Designing an antibody Fv against YtxJ

A phenylalanine on a helix marks this site on the bacillithiol system redox-active protein YtxJ from Flavobacteriia. Around it lie hydrophobic side chains, arginines and histidine-bearing loops.

Target: MKGVLPLTSVEELDKLDAHSNEGEGVLIYKHSTRCFISTMAERRLKDWDTGVLPIYYLDLLRYRDVSNEVSRRYGIQHQSPQLLWIKGGKCVEHTSHHGVSSEEIMDWMSHA

Starting Fv: VH: DVQLQESGPSLVKPSQTLSLTCSVTGDSITDDYWSWIRKFPGNRLEYMGYVDDDGGAFYNPSLKSRISITRDTSKNQYYLDLNSVTTEDTATYYCANYGGAYWGQGTLVTVSA VL: DIVLTQSPATLSVTPGNSVSLSCRASQSVGDDLHWYQQKSHESPRLLIKFADELESGIPSRFSGSGSGTDFTLSINSVETEDFGMYFCQQIYTAHPTFGGGTKLEIK

In silico complex, binder last:
Amino acid sequence: MKGVLPLTSVEELDKLDAHSNEGEGVLIYKHSTRCFISTMAERRLKDWDTGVLPIYYLDLLRYRDVSNEVSRRYGIQHQSPQLLWIKGGKCVEHTSHHGVSSEEIMDWMSHA
Amino acid sequence: DVQLQESGPSLVKPSQTLSLTCSVTGDSITDDYWSWIRKFPGNRLEYMGYVDDDGGAFYNPSLKSRISITRDTSKNQYYLDLNSVTTEDTATYYCANYGGAYWGQGTLVTVSA
Amino acid sequence: DIVLTQSPATLSVTPGNSVSLSCRASQSVGDDLHWYQQKSHESPRLLIKFADELESGIPSRFSGSGSGTDFTLSINSVETEDFGMYFCQQIYTAHPTFGGGTKLEIK
């Protein structure tokens, strides 16, 4: 994926949390490289303008500990794939599976 | 390498429940979606439904009142139950992963009085 | 339901010639359209995923094109092993559907 920020450690999650106070916040995208549904989700996000809302990419198979911390910190049960909108240090929207798409992000922002 | 194998009865009487098992080897079923698909006489394919990565199920609306798809991650198996069958349910039943890369060999189920 | 209409229903071709098979969706499915081959007494075989991506192990004489509502499977220089049924499938919604199929047979 182009233009995304890697999320590979809990320290980076702390920076992400601070980044979420800027603009319209940030997105966390959880991806599994073994899961066909994650492949579909990645394709449905490929046209997203990361300048509008940045995406932090989390490889679930490599960084399971970071995925667990995301769930604990924001109170959202883990799913694969999963998209979370973090704004002001809180998860304000989330979706998973077939719901992960640029269209869903646009819908979230139209109701914000 | 991932392999899928259907098992269950080849003959079911009308009004009974058709129960099939898909056994998956070579990978865990917990991280993908798993489907049941059937082919009728005359080469028409019908997507019946799937179980997702957290055990939720999604069904073809035309079957919704009669179908149940479940899984058992400890056995690495998933299941089809189709209630109240008629002769129109006679078909070859396939299990497959959602992406369509892996299919079982199919099992013919005949519904006959 | 998203209805996929495949045409023609039957296509007769002499080996060595090229063919195109059509799949039309009742509403846009983006590029979430797969193509399968099914020969007699075999399971379906994935040929093309996401409208135009060739599945690993599939001969390069197969190709896919299209997006939205109109999709095409092309077979360049048909071989005798290519005869059988061809199905398109949309996976755009949580209720995937198949087309009615095209039978490819020897002329």

The structures are predictions, and every effect on binding is computed from them rather than measured. Numbering runs sequentially along each chain. Binder residues carry VH or VL, and unprefixed residues belong to the target. Each mutant is built on and compared with the current lead, initially the starting Fv.

Mutant 1. VH Y33F + VH D53M changes CDR-H1 and CDR-H2. VH Tyr33 touches Ile37, and both old residues contact and hydrogen-bond to His97. The modelled interface improves greatly, making this the current lead. VH Phe33 keeps Ile37 and His97 and adds Cys35, while VH Met53 reaches Ser32, Cys35 and Ser80. Nonpolar packing around Cys35 probably outweighs the lost hydrogen bonds, though neither mutation can be credited alone.

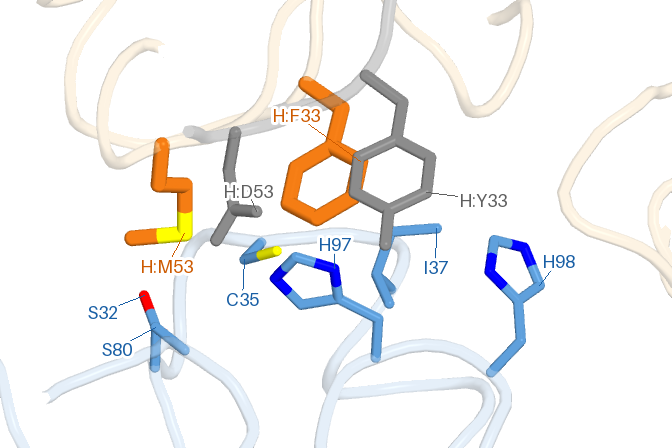
VH Y33F + VH D53M near Cys35, Ile37 and His97, with old side chains gray, new ones orange and target residues blue. Throughout, dashed lines are the polar contacts of just the one model drawn; the discussion ignores those that don't recur across predictions.

Mutant 2. VH G99A + VL F50Y adds a methyl and a hydroxyl. VH Gly99 in CDR-H3 grazes Phe36, and VL Phe50 in CDR-L2 lies against Phe36, Thr39, Met40 and Arg43. The pair is predicted to be severely damaging. No reliable complex emerges, so crowding near Phe36 is only a guess.

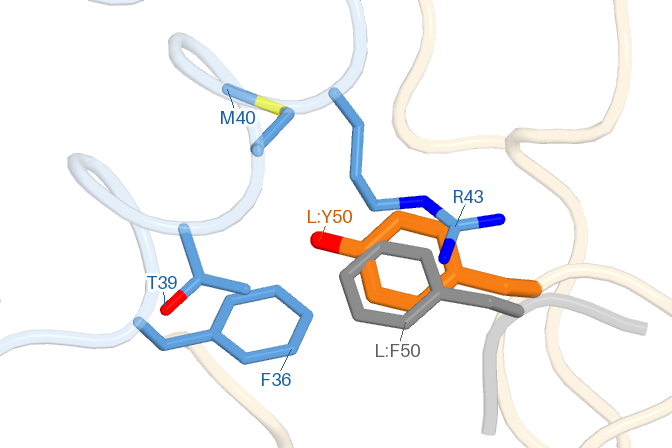
VL F50Y with Phe36, Thr39, Met40 and Arg43.

Mutant 3. VH D54G + VL D31R replaces two aspartates. VH Asp54 brushes His78, Gln79 and Ser80, while VL Asp31 in CDR-L1 forms a salt bridge with Arg43. Computed binding goes down sharply. The binding mode is too uncertain to show contacts, but an arginine facing Arg43 would plausibly be repelled.

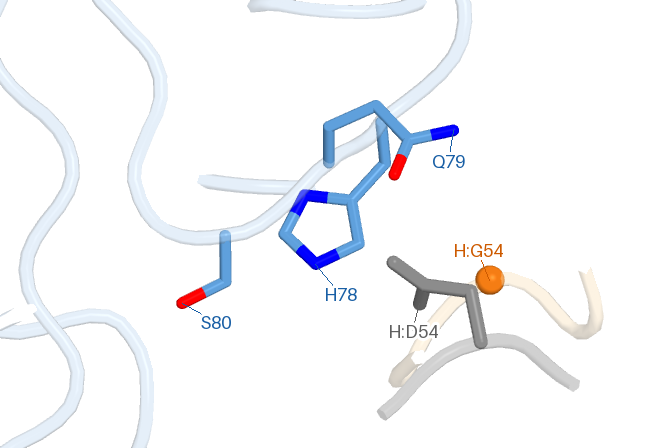
VH D54G beside His78, Gln79 and Ser80.

Mutant 4. VH D52Q alters a CDR-H2 residue resting against His97. The change is computed to be unfavorable. Glutamine hardly reaches His97, and hydrogen bonds from VH Asp32 to the Phe36 backbone and from the VL Thr93 backbone to His98 disappear. The short carboxylate seems to fit this spot better.

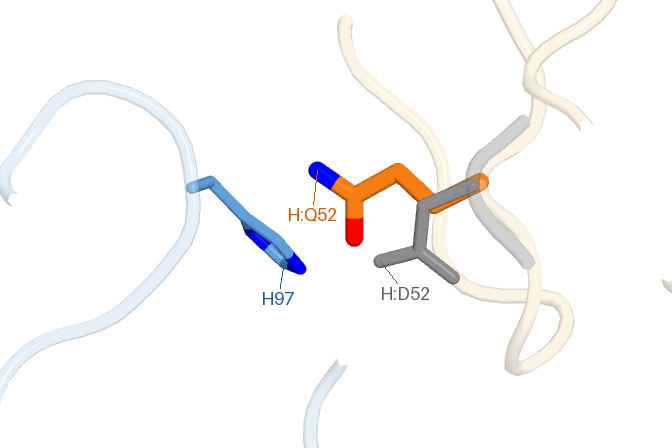
VH D52Q next to His97.

Mutant 5. In VH D31L + VH D54E, the first aspartate lies against Arg34 and forms a salt bridge with it, while the second only skims His78, Gln79 and Ser80. Computed binding goes up, and both mutations join the current lead. VH Leu31 keeps nonpolar contact with Arg34. VH Glu54 settles against His78 and Gln79 and hydrogen-bonds to the Ser80 backbone, so its extra reach may supply the gain.

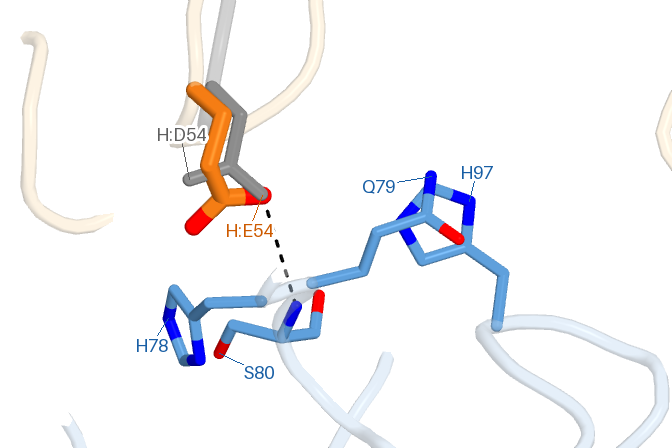
VH D54E with His78, Gln79, Ser80 and His97.

Mutant 6. VH Y50F + VL D32W changes a tyrosine that grazes His98 and an aspartate salt-bridged to Arg44. The modelled interface deteriorates badly. VH Phe50 remains marginal, and VL Trp32 spreads over Met40, Arg43 and Arg44. That added surface apparently cannot replace the charge pair.

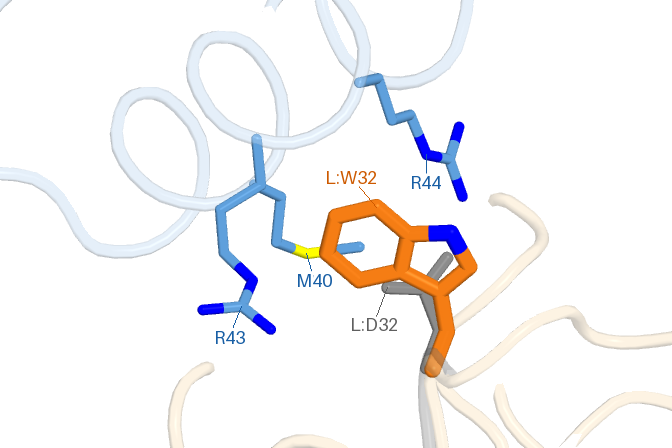
VL D32W against Met40, Arg43 and Arg44.

Mutant 7. VL P96S replaces a CDR-L3 proline that has no lasting contact with the target. It is predicted to be advantageous and enters the current lead. Serine makes no steady contact either. VH Tyr50 now meets His98, while VH Phe58 leaves His97 and VL Thr93 loses its backbone bond to His98. These shifts do not clearly explain the gain, which may come from altered loop flexibility.

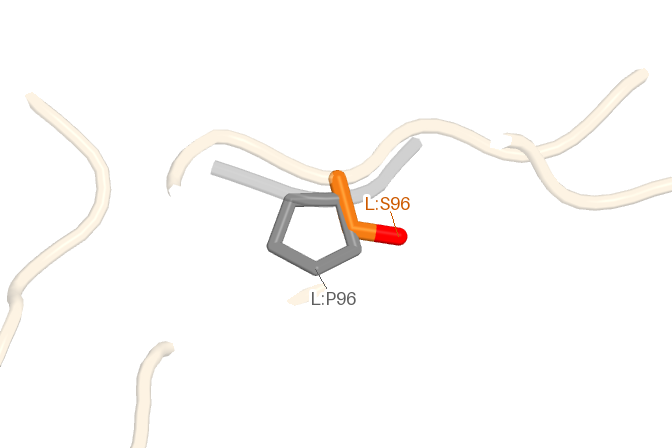
VL P96S, with no target residue near enough to draw.

Mutant 8. VH D32M + VL E53Y replaces an aspartate hydrogen-bonded to the Phe36 backbone and a glutamate salt-bridged to Arg43. Computed binding goes down. VH Met32 only brushes Arg34, and VL Tyr53 scarcely meets Arg43. Both seem to give up a polar interaction for little packing.

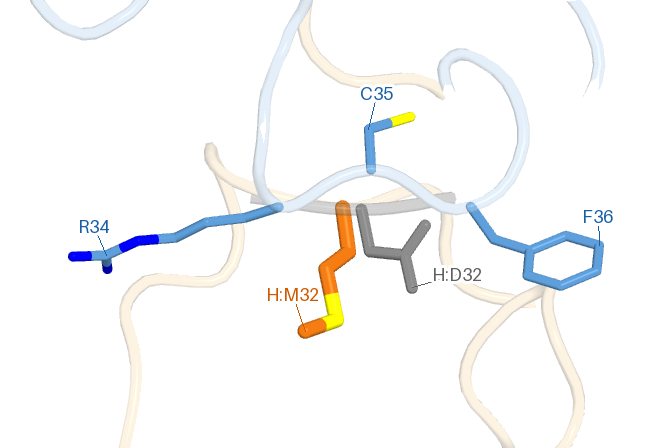
VH D32M near Arg34, Cys35 and Phe36.

Mutant 9. VH D52Q + VH Y98G pairs the aspartate beside His97 with the CDR-H3 tyrosine that covers Phe36 and Ile37 and hydrogen-bonds to His98. The result is computed to be highly unfavorable. VH Gln52 still contacts His97, but VH Gly98 retains only a trace of contact with Phe36. D52Q alone costs less on an earlier lead, which suggests that the missing ring matters.

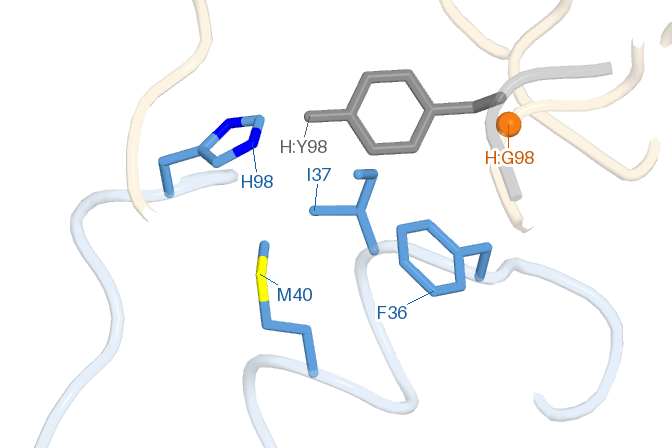
VH Y98G with Phe36, Ile37, Met40 and His98.

Mutant 10. VH Y50K + VL Y92F changes a tyrosine lying against His98 and another whose backbone hydrogen-bonds to Arg44. The modelled interface deteriorates. VL Phe92 preserves the backbone bond, but VH Lys50 largely loses His98 and VL His34 leaves Phe36. Weaker packing is the likely cost.

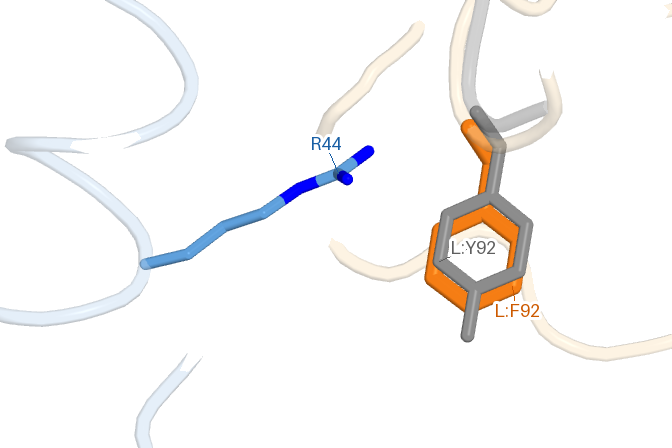
VL Y92F beside Arg44.

Mutant 11. VL T93D puts a charge where threonine just brushes His98. It is predicted to be tolerated, with no clear gain, and the current lead stays. Aspartate is equally peripheral, presumably engaging too little to matter.

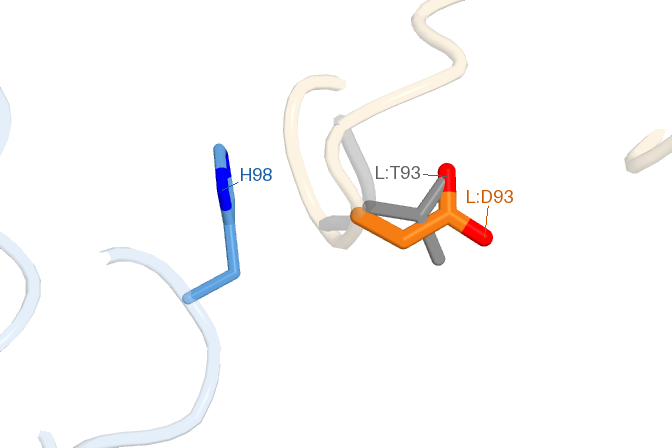
VL T93D near His98.

Mutant 12. VH D52S + VL A94D changes the aspartate against His97 and a CDR-L3 alanine at the edge of His98. Computed binding goes down. VL Asp94 gains contact with His98, but VH Ser52 nearly loses His97, and VH Glu54 trades packing against His78 for a hydrogen bond to His97. Removing VH Asp52 may again unsettle its neighbors.

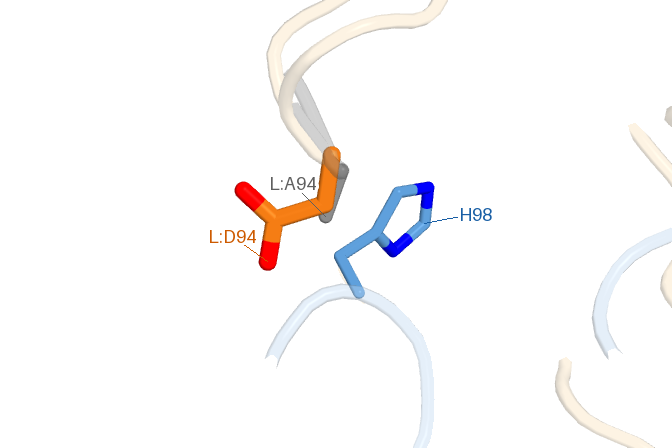
VL A94D next to His98.

Mutant 13. VH L31V shortens the side chain lying along Arg34. Computed binding is essentially unchanged, and the current lead keeps leucine. Valine also reaches Arg34, so modest nonpolar contact appears sufficient.

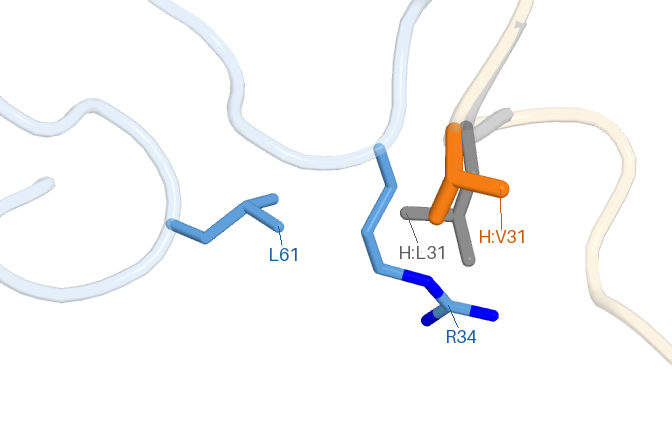
VH L31V with Arg34 and Leu61.

Mutant 14. VH D27W + VH D32M replaces CDR-H1 aspartates that form a salt bridge with Arg34 and a hydrogen bond to the Phe36 backbone, respectively. The combination is predicted to be very damaging. VH Trp27 leans on Arg34, VH Met32 merely grazes it, and VH Leu31 loses it. Bulk seems a poor substitute for these polar anchors.

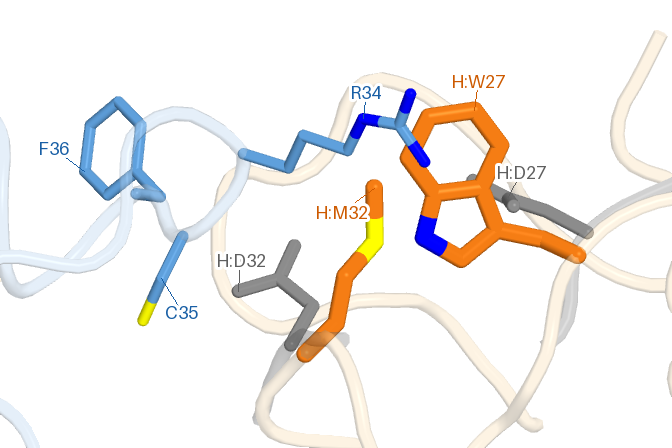
VH D27W + VH D32M around Arg34, Cys35 and Phe36.

Mutant 15. VH L31M + VL I91F varies the leucine on Arg34 and a CDR-L3 isoleucine touching Phe36 and Met40. The modelled interface holds about level, so neither mutation is kept. VH Met31 extends to Leu61 as well, and VL Phe91 keeps the isoleucine's partners. Both positions appear to accept different hydrophobic shapes.

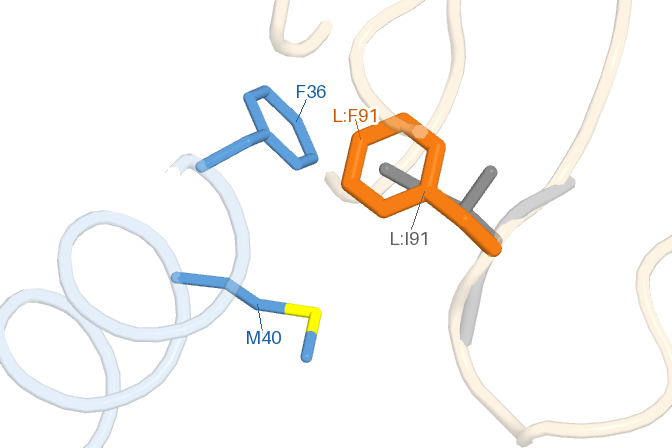
VL I91F against Phe36 and Met40.

Mutant 16. VH D52N + VL F50D changes the aspartate at His97 and the ring spanning Phe36, Thr39, Met40 and Arg43. Computed binding goes down steeply. VH Asn52 only skims Gln79 and His97. VL Asp50 gives up Thr39 and Met40 and forms a salt bridge with Arg43, while VL Asp31 loses its own. Rearranged charge pairs probably cannot repay the lost hydrophobic cover.

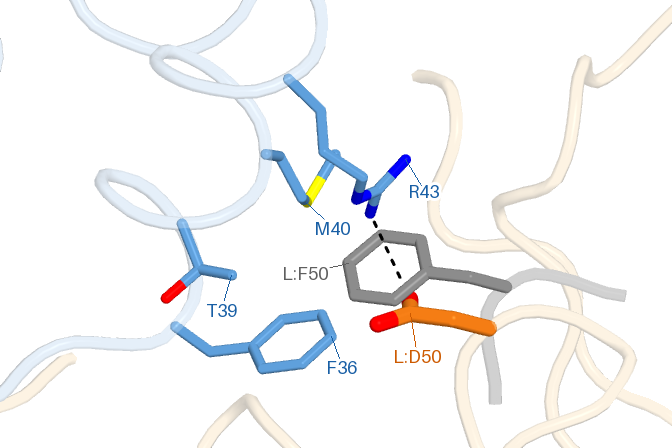
VL F50D with Phe36, Thr39, Met40 and Arg43.

Mutant 17. VH E54D + VL D32W alters the glutamate engaging His78, Gln79 and Ser80 and the aspartate that touches Met40 and pairs with Arg44. This is computed to be strongly unfavorable. VH Asp54 keeps only the Ser80 backbone bond, and VL Trp32 again covers Met40, Arg43 and Arg44 without a salt bridge. Shorter reach and lost charge may both contribute.

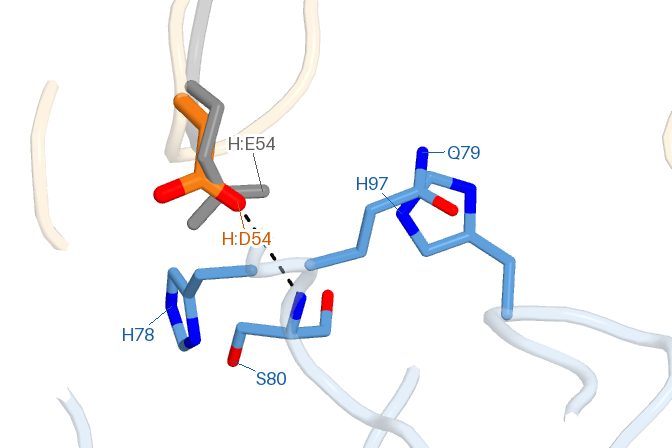
VH E54D beside His78, Gln79, Ser80 and His97.

Mutant 18. VH F33T + VL F50T replaces the ring on Cys35, Ile37 and His97 and the ring on Phe36, Thr39, Met40 and Arg43. The modelled interface deteriorates greatly. VH Thr33 retains only Ile37, and VL Thr50 only Phe36. Although VH Tyr50 picks up Ile37 and His97, the threonines look too small for these surfaces.

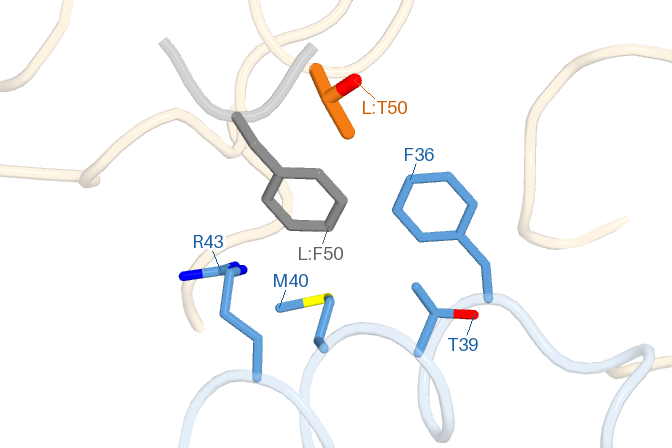
VL F50T with Phe36, Thr39, Met40 and Arg43.

The best design overall is mutant 7, carrying VH D31L + VH Y33F + VH D53M + VH D54E + VL P96S. Its interface is confidently modelled, and its predicted binding is far better than the starting Fv's.

Final Fv: VH: DVQLQESGPSLVKPSQTLSLTCSVTGDSITLDFWSWIRKFPGNRLEYMGYVDMEGGAFYNPSLKSRISITRDTSKNQYYLDLNSVTTEDTATYYCANYGGAYWGQGTLVTVSA VL: DIVLTQSPATLSVTPGNSVSLSCRASQSVGDDLHWYQQKSHESPRLLIKFADELESGIPSRFSGSGSGTDFTLSINSVETEDFGMYFCQQIYTAHSTFGGGTKLEIK

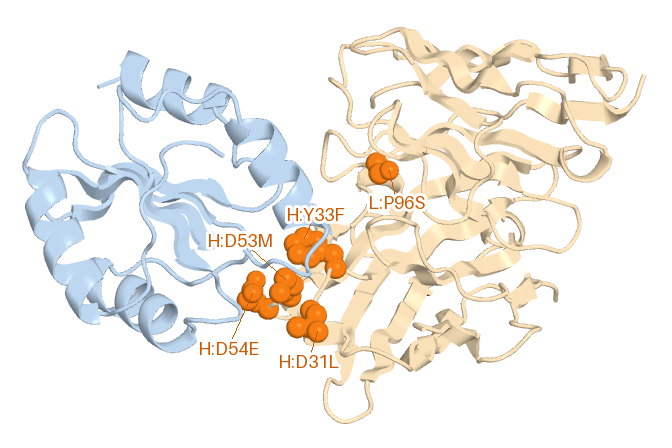
The final complex, with the target pale blue, the binder pale orange and side chains that differ from the start as orange spheres.

For this target, the predictions favor a hydrophobic center. Aromatic rings at VH 33, VH 98 and VL 50, with methionine at VH 53 and isoleucine or phenylalanine at VL 91, cover the stretch from Cys35 to Met40. Around it they favor carboxylates: VH Asp27 for Arg34, VL Asp31 and VL Glu53 for Arg43, VL Asp32 for Arg44, and VH Asp32 for the Phe36 backbone. The histidine loops suit VH Asp52 at His97, VH Tyr50 at His98 and the longer VH Glu54 at His78. Serine is preferred to proline at VL 96, while VH 31 accepts leucine, valine or methionine.

The predictions argue against shrinking the central rings, replacing VH Asp52, trading the anchoring carboxylates for bulk, or placing positive charge opposite Arg43. Most of these preferences come from paired mutations, so each residue's share remains an inference.